Substitutions in a nanobody modelled against an actinomycete OB domain protein

The nanobody covered a patch of strands and adjoining loops on its target, an OB domain-containing protein from Actinomycetota, where aromatic and aliphatic side chains lay among polar and charged ones. Nothing was measured in a laboratory: the structures were predicted, and each effect was judged from the prediction model's interface score.

Target sequence, possibly one domain of the protein: MGIRAFGKRLTADNLEIDSERLCERFKDYDFVNIADLKSRTRTKLAGEIKRMRIKPRSGVPAVELVINDGTGEATIIFSGRRNIPGVDHGKCIMVDGVPHRDGGRLVVLNPAYTLLG

Starting nanobody (VHH): EVQLVESGGGLVQPGGSLTLSCAASGFTLSSYHLAWYRQAPGKKRELVAYILINGSTVYMKSVKGRFTISRDNAKNSVYLQMNSLRAEDTAVYYCAAFNHWLALDYWGQGTLVTVSS

Predicted starting complex, target first:
């Protein structure tokens, strides 16, 4: 019985391996292409983080991510946070939320999310 | 002791079905995202299906329509119903629980699924 059989957390090496494969393999999963997103329709999308900034919105801290899936870009905004641990340029993220247009860009506010490994 | 324990693997003919189960002890799955990964011999581990706390799912396209991930928080368990099995589905299958979107919190020890005539 290996250490993993007793609830041990995976190492950073395992996380990096999974993340790299998912970043390379978006088309193998049933995410919606960013180019095909429809406003006001709950959807699942994924992409590589190309830019991250911390930008207050109405006096509240927020993390703003721009993600790209090879078909387009979407902006993900997390209000009420100054940072999201482990989020950085080149990492991949999945979000489940409702996109809307804001100033000519596609924005998803406070979606459900996870790193793709 | 904290554990995730997979069961339900075995030998099955192409076109057959199996139900994999994963039960947690020592912690509560209801506040976790849940996933099934698989690893074929000599291959890297790959995500098969994912279910969020809110019930939203993601599947590999190659298994979509054949596999169904589900969770039963009352039984502290996650399931993978596998139908129309193919030889390429042969792998060790692992369940995983994540409540931190960067850190992998818990993995099971795996259950072997062999699809062979």
């Amino acid at each position: 019985m290996g250490i993993r059989a007793f609830g041990k957390r995976l190492t950073a090496d395992n996380l990096e391996i999974d993340s790299e494969r998912l970043c390379e393999r978006f088309k193998d999963y049933d995410f919606v292409n960013i180019a095909d997103l429809k406003s006001r329709t709950r959807t699942k999308l994924a992409g590589e983080i190309k830019r991250m900034r911390i930008k207050p919105r109405s006096g509240v801290p927020a993390v703003e991510l721009v993600i790209n899936d090879g078909t387009g870009e979407a902006t993900i905004i997390f209000s009420g946070r100054r940072n999201i641990p482990g989020v950085d340029h080149g990492k991949c993220i999945m979000v489940d939320g409702v996109p809307h247009r804001d100033g000519g860009r596609l924005v998803v506010l406070n979606p459900a999310y996870t790193l793709l490994g | 002791e904290v554990q995730l324990v997979e069961s339900g693997g075995g030998l099955v003919q192409p076109g057959g079905s199996l139900t994999l189960s994963c039960a947690a002890s020592g912690f509560t799955l209801s506040s976790y995202h849940l996933a099934w990964y698989r690893q074929a011999p000599g291959k890297k581990r790959e995500l098969v299906a994912y279910i969020l706390i809110n019930g939203s799912t993601v599947y590999m396209k190659s298994v979509k329509g054949r596999f169904t991930i589900s969770r039963d928080n009352a039984k502290n368990s996650v399931y993978l119903q596998m139908n129309s099995l193919r030889a390429e589905d042969t792998a060790v299958y692992y369940c995983a629980a994540f409540n931190h979107w960067l850190a992998l919190d818990y993995w099971g020890q795996g259950t072997l699924v062999t699809v062979s005539s």

Residues are numbered sequentially along each chain, not by an antibody scheme. At the start, the binder's second binding loop (CDR2) and nearby framework lay against target Lys27 to Phe31, Lys44, Met94, Asp96 and Thr114. CDR1 bonded to the backbone of target Tyr113, and CDR3 reached target Leu115 and the N-terminal segment. Each variant was made from, and compared with, the best design so far.

His100Met, in CDR3, was far inferior to the starting design by the score. The histidine had only grazed target Pro85, yet the methionine variant could not be placed on the target with confidence. So slight a contact did not explain so large an effect.

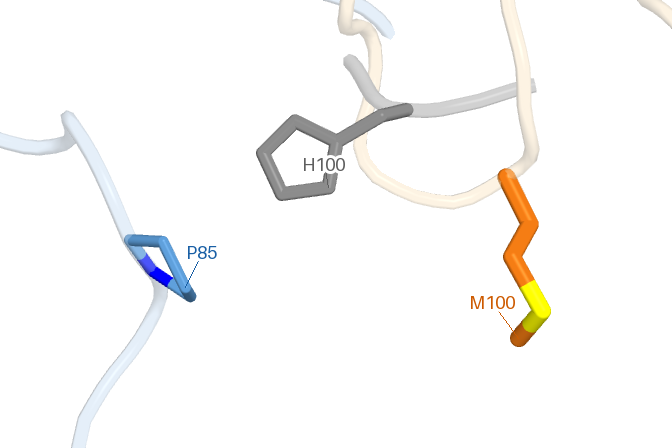
His100Met is shown near target Pro85, with the variant laid onto the earlier pose, the old side chain gray, the new one orange and target residues blue. In every panel, a dashed line is a polar contact in that particular model; a bond that most other predictions lack is treated as absent in the text.

Val58Gly in CDR2 and Leu104Tyr in CDR3 were together predicted to impair binding severely. Binder Val58 had rested on target Tyr29 and Phe31, and Leu104 on target Leu15; afterwards, no reliable binding arrangement emerged. Glycine has no side chain to cover the two aromatic rings and also loosens the backbone, a plausible cause, although the tyrosine may have contributed.

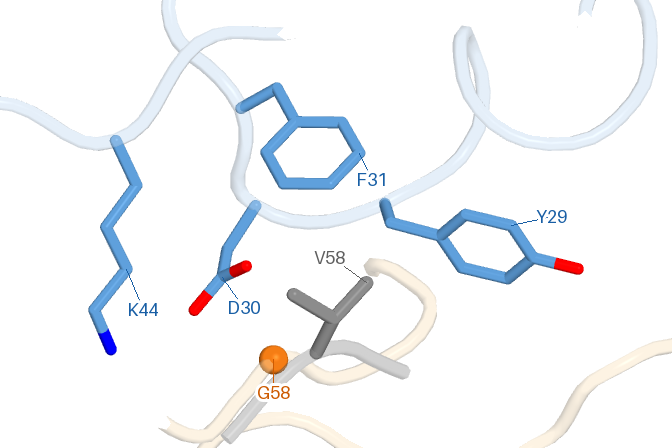
Val58Gly is shown with target Tyr29, Asp30, Phe31 and Lys44.

Ser56Thr in CDR2, with Phe98Gln and His100Pro in CDR3, was superior by the score, and all three were carried forward. Thr56 kept the serine's hydrogen bond to target Asp96 and, with its extra methyl group, also packed against target Lys44 and Asp96. Gln98 brushed target Thr114, whereas the phenylalanine had made no stable contact. Pro100 lay against target Tyr113 instead of grazing Pro85, and binder Asn54 gained a hydrogen bond to target Asp96. Proline stiffens loops and sits well on aromatic rings, which may have helped, but the three contributions could not be separated.

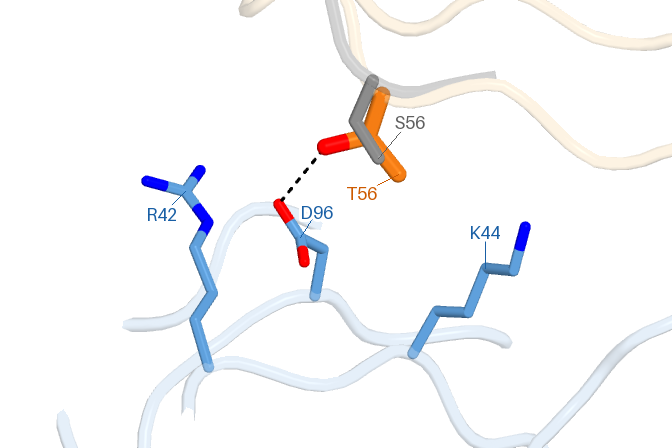
Ser56Thr is shown with target Arg42, Lys44 and Asp96.

The combination of His33Tyr in CDR1, Tyr50Arg in CDR2 and Leu104Phe was predicted to impair binding. Tyr33 preserved the histidine's hydrogen bond to the backbone of target Tyr113 and added packing on that residue. Arg50 still bonded to target Thr114 but lacked the tyrosine's contact with Met94, and Phe104, at a position by then without a stable partner, only skimmed target Lys8. Binder Leu52 moved from target Ala112 to Thr114, and Asn54 lost its bond to target Asp96. A charged side chain may have suited the nonpolar methionine less well than a ring did.

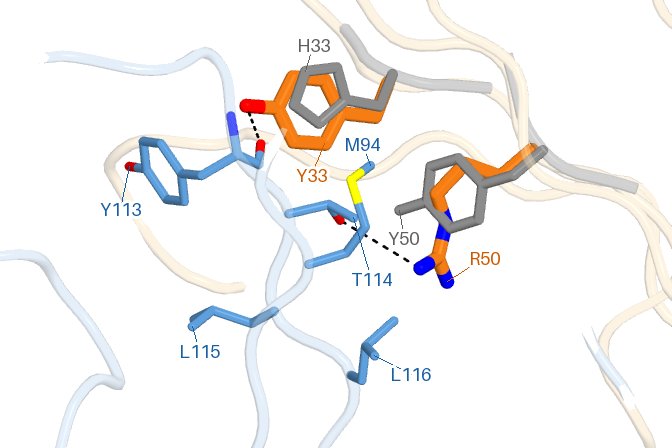
Tyr50Arg and His33Tyr are shown with target Met94 and Tyr113 to Leu116.

A variant carrying Tyr50Phe and Thr57Val in CDR2 and Asp105Thr in CDR3 was inferior by the score. Phe50 still covered target Met94 and Thr114 but had no hydroxyl to bond to the latter. Position 57 held target Lys44 through its backbone with either side chain, while Thr105 gave up faint contacts with target Leu10 and Thr11. CDR3 gained hydrogen bonds to target Tyr113 and Leu115, but packing on target Leu22 and Ala112 was lost elsewhere. The missing hydroxyl was one possible cause of the decline.

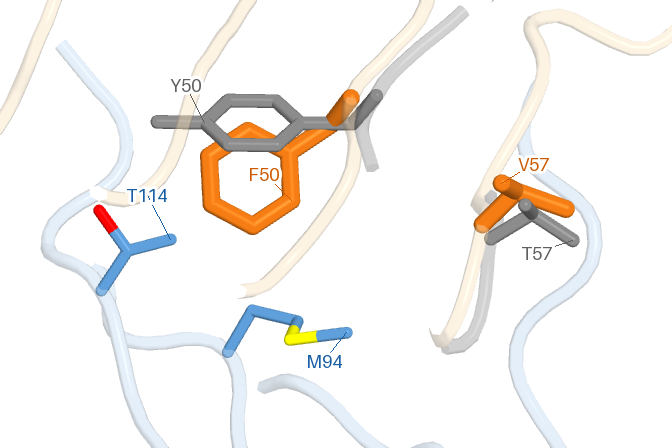
Tyr50Phe and Thr57Val are shown with target Met94 and Thr114.

Tyr59Trp in CDR2 with Tyr106Asn in CDR3 left the score essentially unchanged and was not kept. Position 59 bonded to target Asp30 through its backbone both before and after, which probably explained its tolerance of a larger ring. Asn106 lost only a glancing contact with target Leu10. Binder Tyr50 also lost its hydrogen bond to target Thr114, suggesting that this bond was not always decisive.

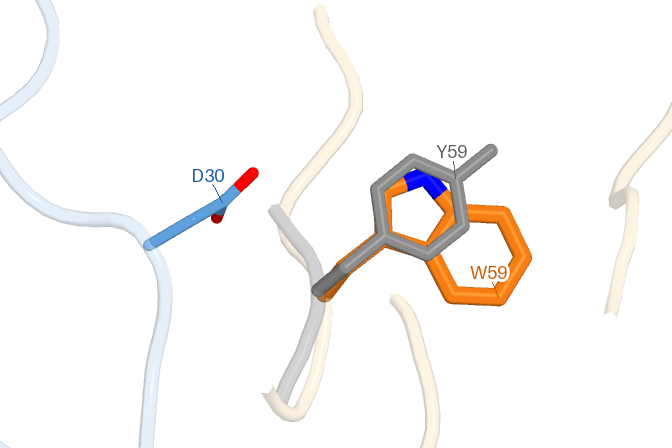
Tyr59Trp is shown beside target Asp30.

Pairing His33Leu with Leu52Tyr in CDR2 was predicted to impair binding. Leu33 stayed against target Thr114, but its nonpolar side chain could not bond to the backbone of Tyr113. Tyr52 retained the leucine's contact with target Ala112 but not that with Met94, and the bond from binder Tyr50 to target Thr114 disappeared. Either an unpaired backbone group or a poor fit of the tyrosine could have been responsible.

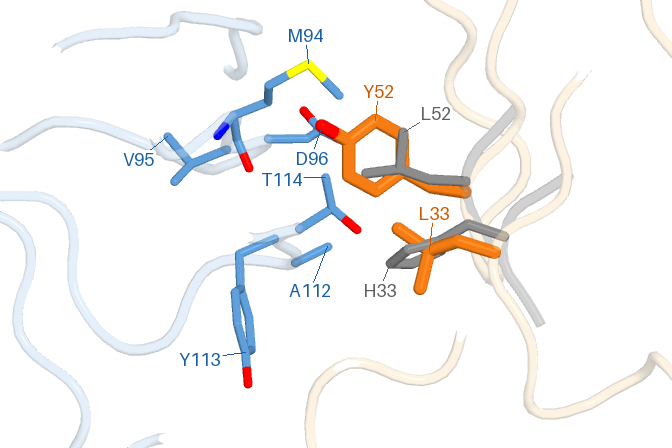
Leu52Tyr and His33Leu are shown with target Met94 to Asp96 and Ala112 to Thr114.

Tyr106Phe made no appreciable difference to predicted binding and was set aside. The ring exchanged a light touch on target Leu10 for packing on Ala5. Binder Trp101 gained contact with target Ile84 as Leu52 lost contact with target Ala112, so small changes may have balanced out.

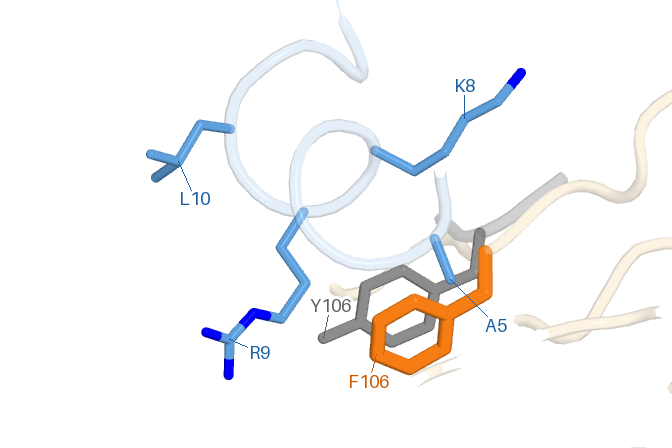
Tyr106Phe is shown with target Ala5, Lys8, Arg9 and Leu10.

With Tyr50Phe and Asn54Asp, both in CDR2, the design was inferior by the score. Phe50 again kept its packing without the hydrogen bond to target Thr114. Asp54 formed a salt bridge with target Arg42, but placed a negative charge beside target Asp96, to which the asparagine had bonded. Repulsion there, the missing hydroxyl or both may have outweighed the new bridge.

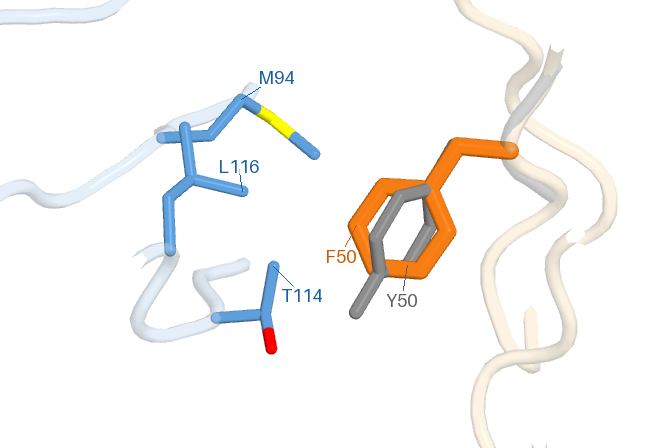
Tyr50Phe is shown with target Met94, Thr114 and Leu116.

Asn54Thr alone was predicted to improve binding and gave the new best design so far. Threonine, like asparagine, hydrogen-bonded to target Asp96. Farther away, binder Asp105 gained a salt bridge with target Arg9, and Trp107 left target Leu10. The shorter, branched side chain may have held its donor group more steadily against the carboxylate, though the local contacts did not establish a reason.

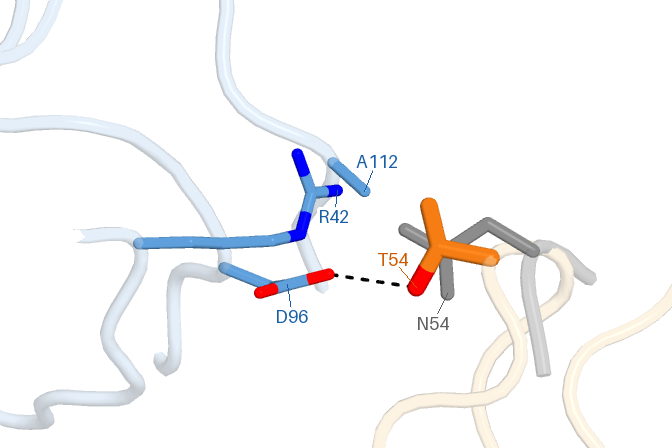
Asn54Thr is shown with target Arg42, Asp96 and Ala112.

Ser31Thr and His33Pro in CDR1, with the reversion Thr54Asn, proved far inferior by the score. Position 31 had no lasting contact in either form, and Asn54 still bonded to target Asp96. Pro33 lay on target Thr114 but offered no hydrogen bond to the Tyr113 backbone, and the salt bridge to target Arg9 vanished. Undoing the previous gain probably accounted for part of the fall, and the proline may have added to it by removing a bond or distorting CDR1.

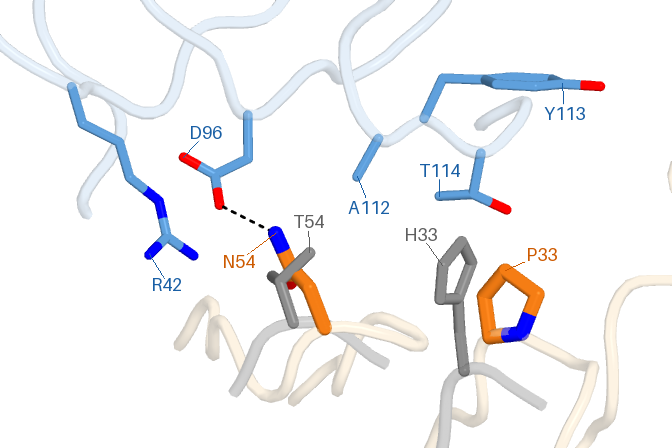
Thr54Asn and His33Pro are shown with target Arg42, Asp96 and Ala112 to Thr114.

Together, Thr57Tyr and the CDR3 substitutions Trp101Met and Asp105Leu were predicted to impair binding greatly. Tyr57 maintained the backbone bond to target Lys44. Binder Trp101 had spanned target Arg81, Ile84 and Tyr113, whereas methionine scarcely reached Arg81 and Pro85. Leu105 traded the salt bridge with target Arg9 for packing on Leu15. Loss of the broad indole ring was a likely contributor, although it was not tested alone.

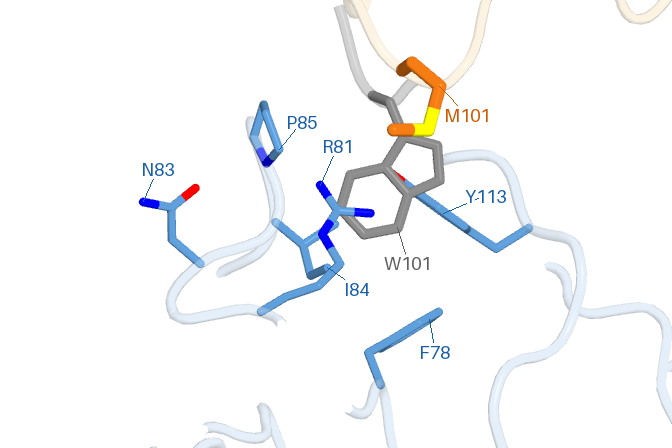
Trp101Met is shown with target Phe78, Arg81, Asn83, Ile84, Pro85 and Tyr113.

Val58Leu, Asp105Lys and Tyr106Arg yielded a variant that was far inferior by the score. Leu58 kept the valine's contacts with target Tyr29, Phe31 and Met94 and added Asp30. Neither new basic residue engaged the target, and the salt bridge to its Arg9 was gone. The binder shifted, and its Pro100 came away from target Tyr113 and Thr114. Extra bulk at position 58, or positive charge near the target's basic N-terminal segment, may have displaced it.

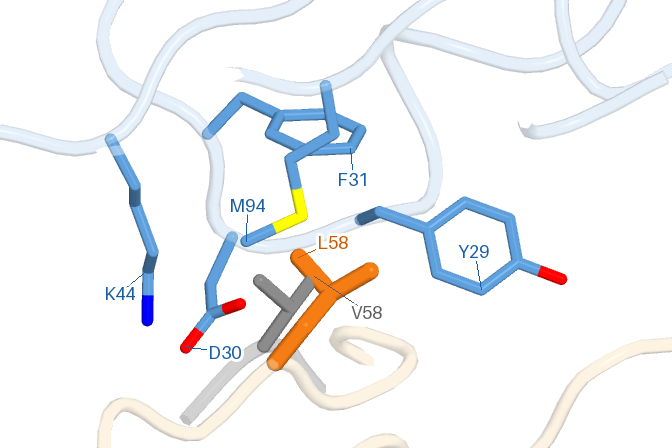
Val58Leu is shown with target Tyr29, Asp30, Phe31, Lys44 and Met94.

Pairing His33Asn with Leu52Phe was predicted to improve binding, and both were retained. The smaller Asn33 preserved the hydrogen bond to the backbone of target Tyr113. Where leucine had met only target Met94 and Ala112, Phe52 also covered Val95, Asp96 and Tyr113. The binder resettled, bringing its Val58 onto target Lys44, while its own framework Lys44 left target Asp18 to Glu20. A flat, nonpolar ring plausibly filled the surface across the strands better, perhaps helped by the smaller residue at position 33.

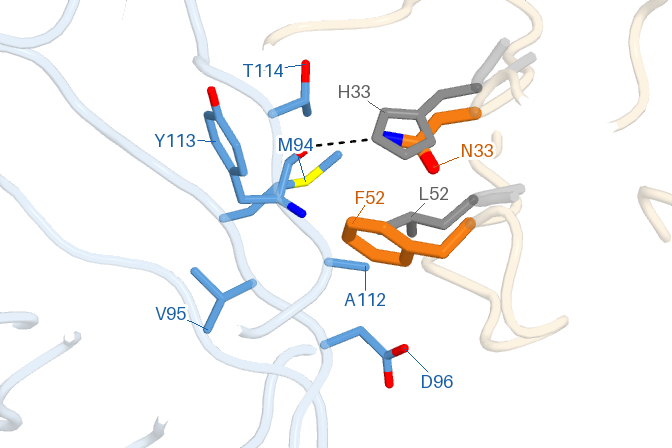
Leu52Phe and His33Asn are shown with target Met94 to Asp96 and Ala112 to Thr114.

The variant with Asn33Tyr, Phe52Leu and Thr56Arg was far inferior by the score. Its placement was too uncertain for new contacts to be assigned. The replaced residues had supplied the backbone bond to target Tyr113, the broad packing across the strands and a bond to target Asp96. Shrinking position 52 while enlarging two compact polar residues may have spoiled the fit.

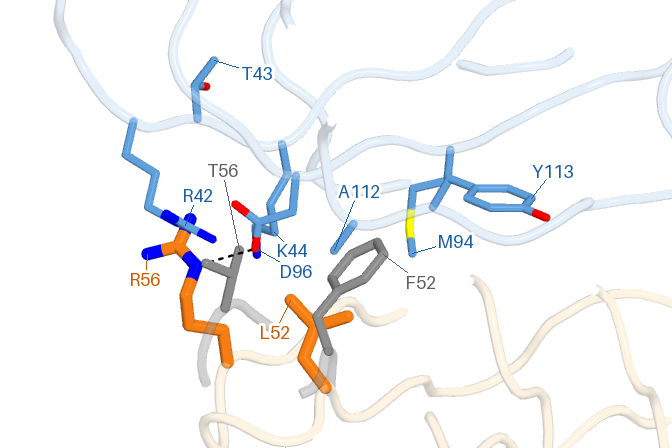
Phe52Leu and Thr56Arg are shown with target Arg42 to Lys44, Met94, Asp96, Ala112 and Tyr113.

Phe52Gln, Thr56Ser and Trp101Glu were jointly predicted to impair binding sharply. Gln52 merely skimmed the strands that phenylalanine had covered, and Ser56 held target Asp96 but not Lys44. Glu101 formed a salt bridge with target Arg81 and a hydrogen bond with Tyr113, but lacked the tryptophan's packing on target Phe78 and Ile84. The binder moved, and its Gln98 and Pro100 lost their hold on target Thr114. New polar bonds apparently could not make up for two aromatic rings.

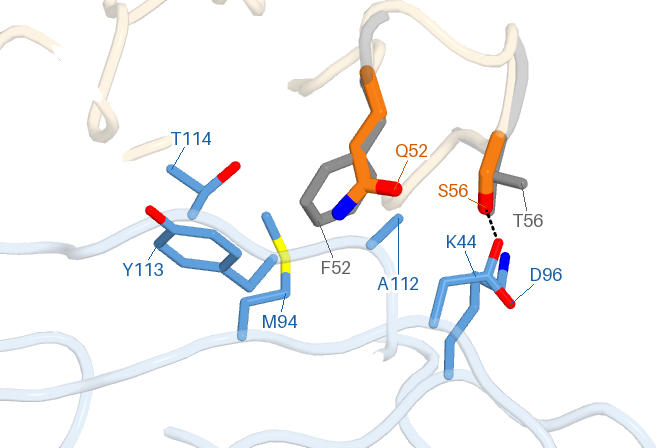
Phe52Gln and Thr56Ser are shown with target Lys44, Met94, Asp96 and Ala112 to Thr114, with the old binder laid onto the new pose.

The best design overall carried His33Asn, Leu52Phe, Asn54Thr, Ser56Thr, Phe98Gln and His100Pro. It was far superior to the start by the score, and its interface was predicted with confidence.

Final nanobody: EVQLVESGGGLVQPGGSLTLSCAASGFTLSSYNLAWYRQAPGKKRELVAYIFITGTTVYMKSVKGRFTISRDNAKNSVYLQMNSLRAEDTAVYYCAAQNPWLALDYWGQGTLVTVSS

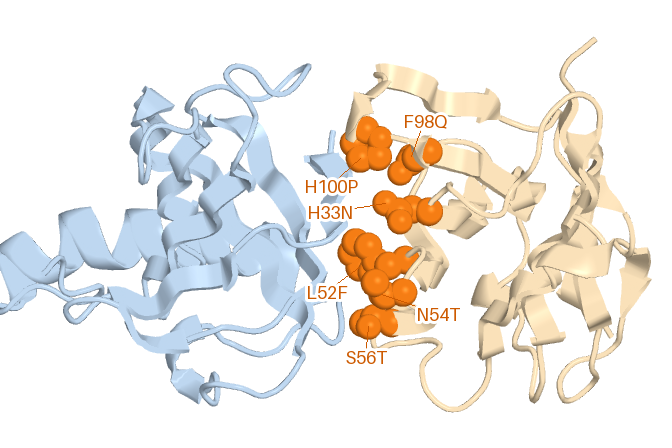
The whole final complex is shown with the target pale blue, the binder pale orange and the side chains that differ from the start as orange spheres.

For this target, the predictions favored a binder with aromatic packing bordered by compact, neutral hydrogen-bonding residues. Binder Tyr50 and Phe52 covered the strands around target Met94 and Ala112 to Thr114, Pro100 and Trp101 lay on target Tyr113 and its surroundings, and Val58 fitted against target Tyr29 and Phe31. Around them, the preferred binder residues were asparagine or histidine at 33 for the target Tyr113 backbone, threonines at 54 and 56 for target Asp96, and glutamine at 98 for target Thr114. Binder Leu47, Tyr59, Met60, Lys61 and Lys64 held target Lys27 to Asp30, in good part through backbone bonds.

The predictions disfavored methionine at 100 and variants that removed the rings at 50, 52 or 101, put phenylalanine at 50 or tyrosine at 52, resized Val58, or placed leucine, proline or tyrosine at 33. The same held for an acid at 54, arginine at 56 and basic residues at 105 and 106. Most of these preferences were inferred from combined substitutions, so they were less certain than those for threonine at 54 and against methionine at 100, which were tested singly.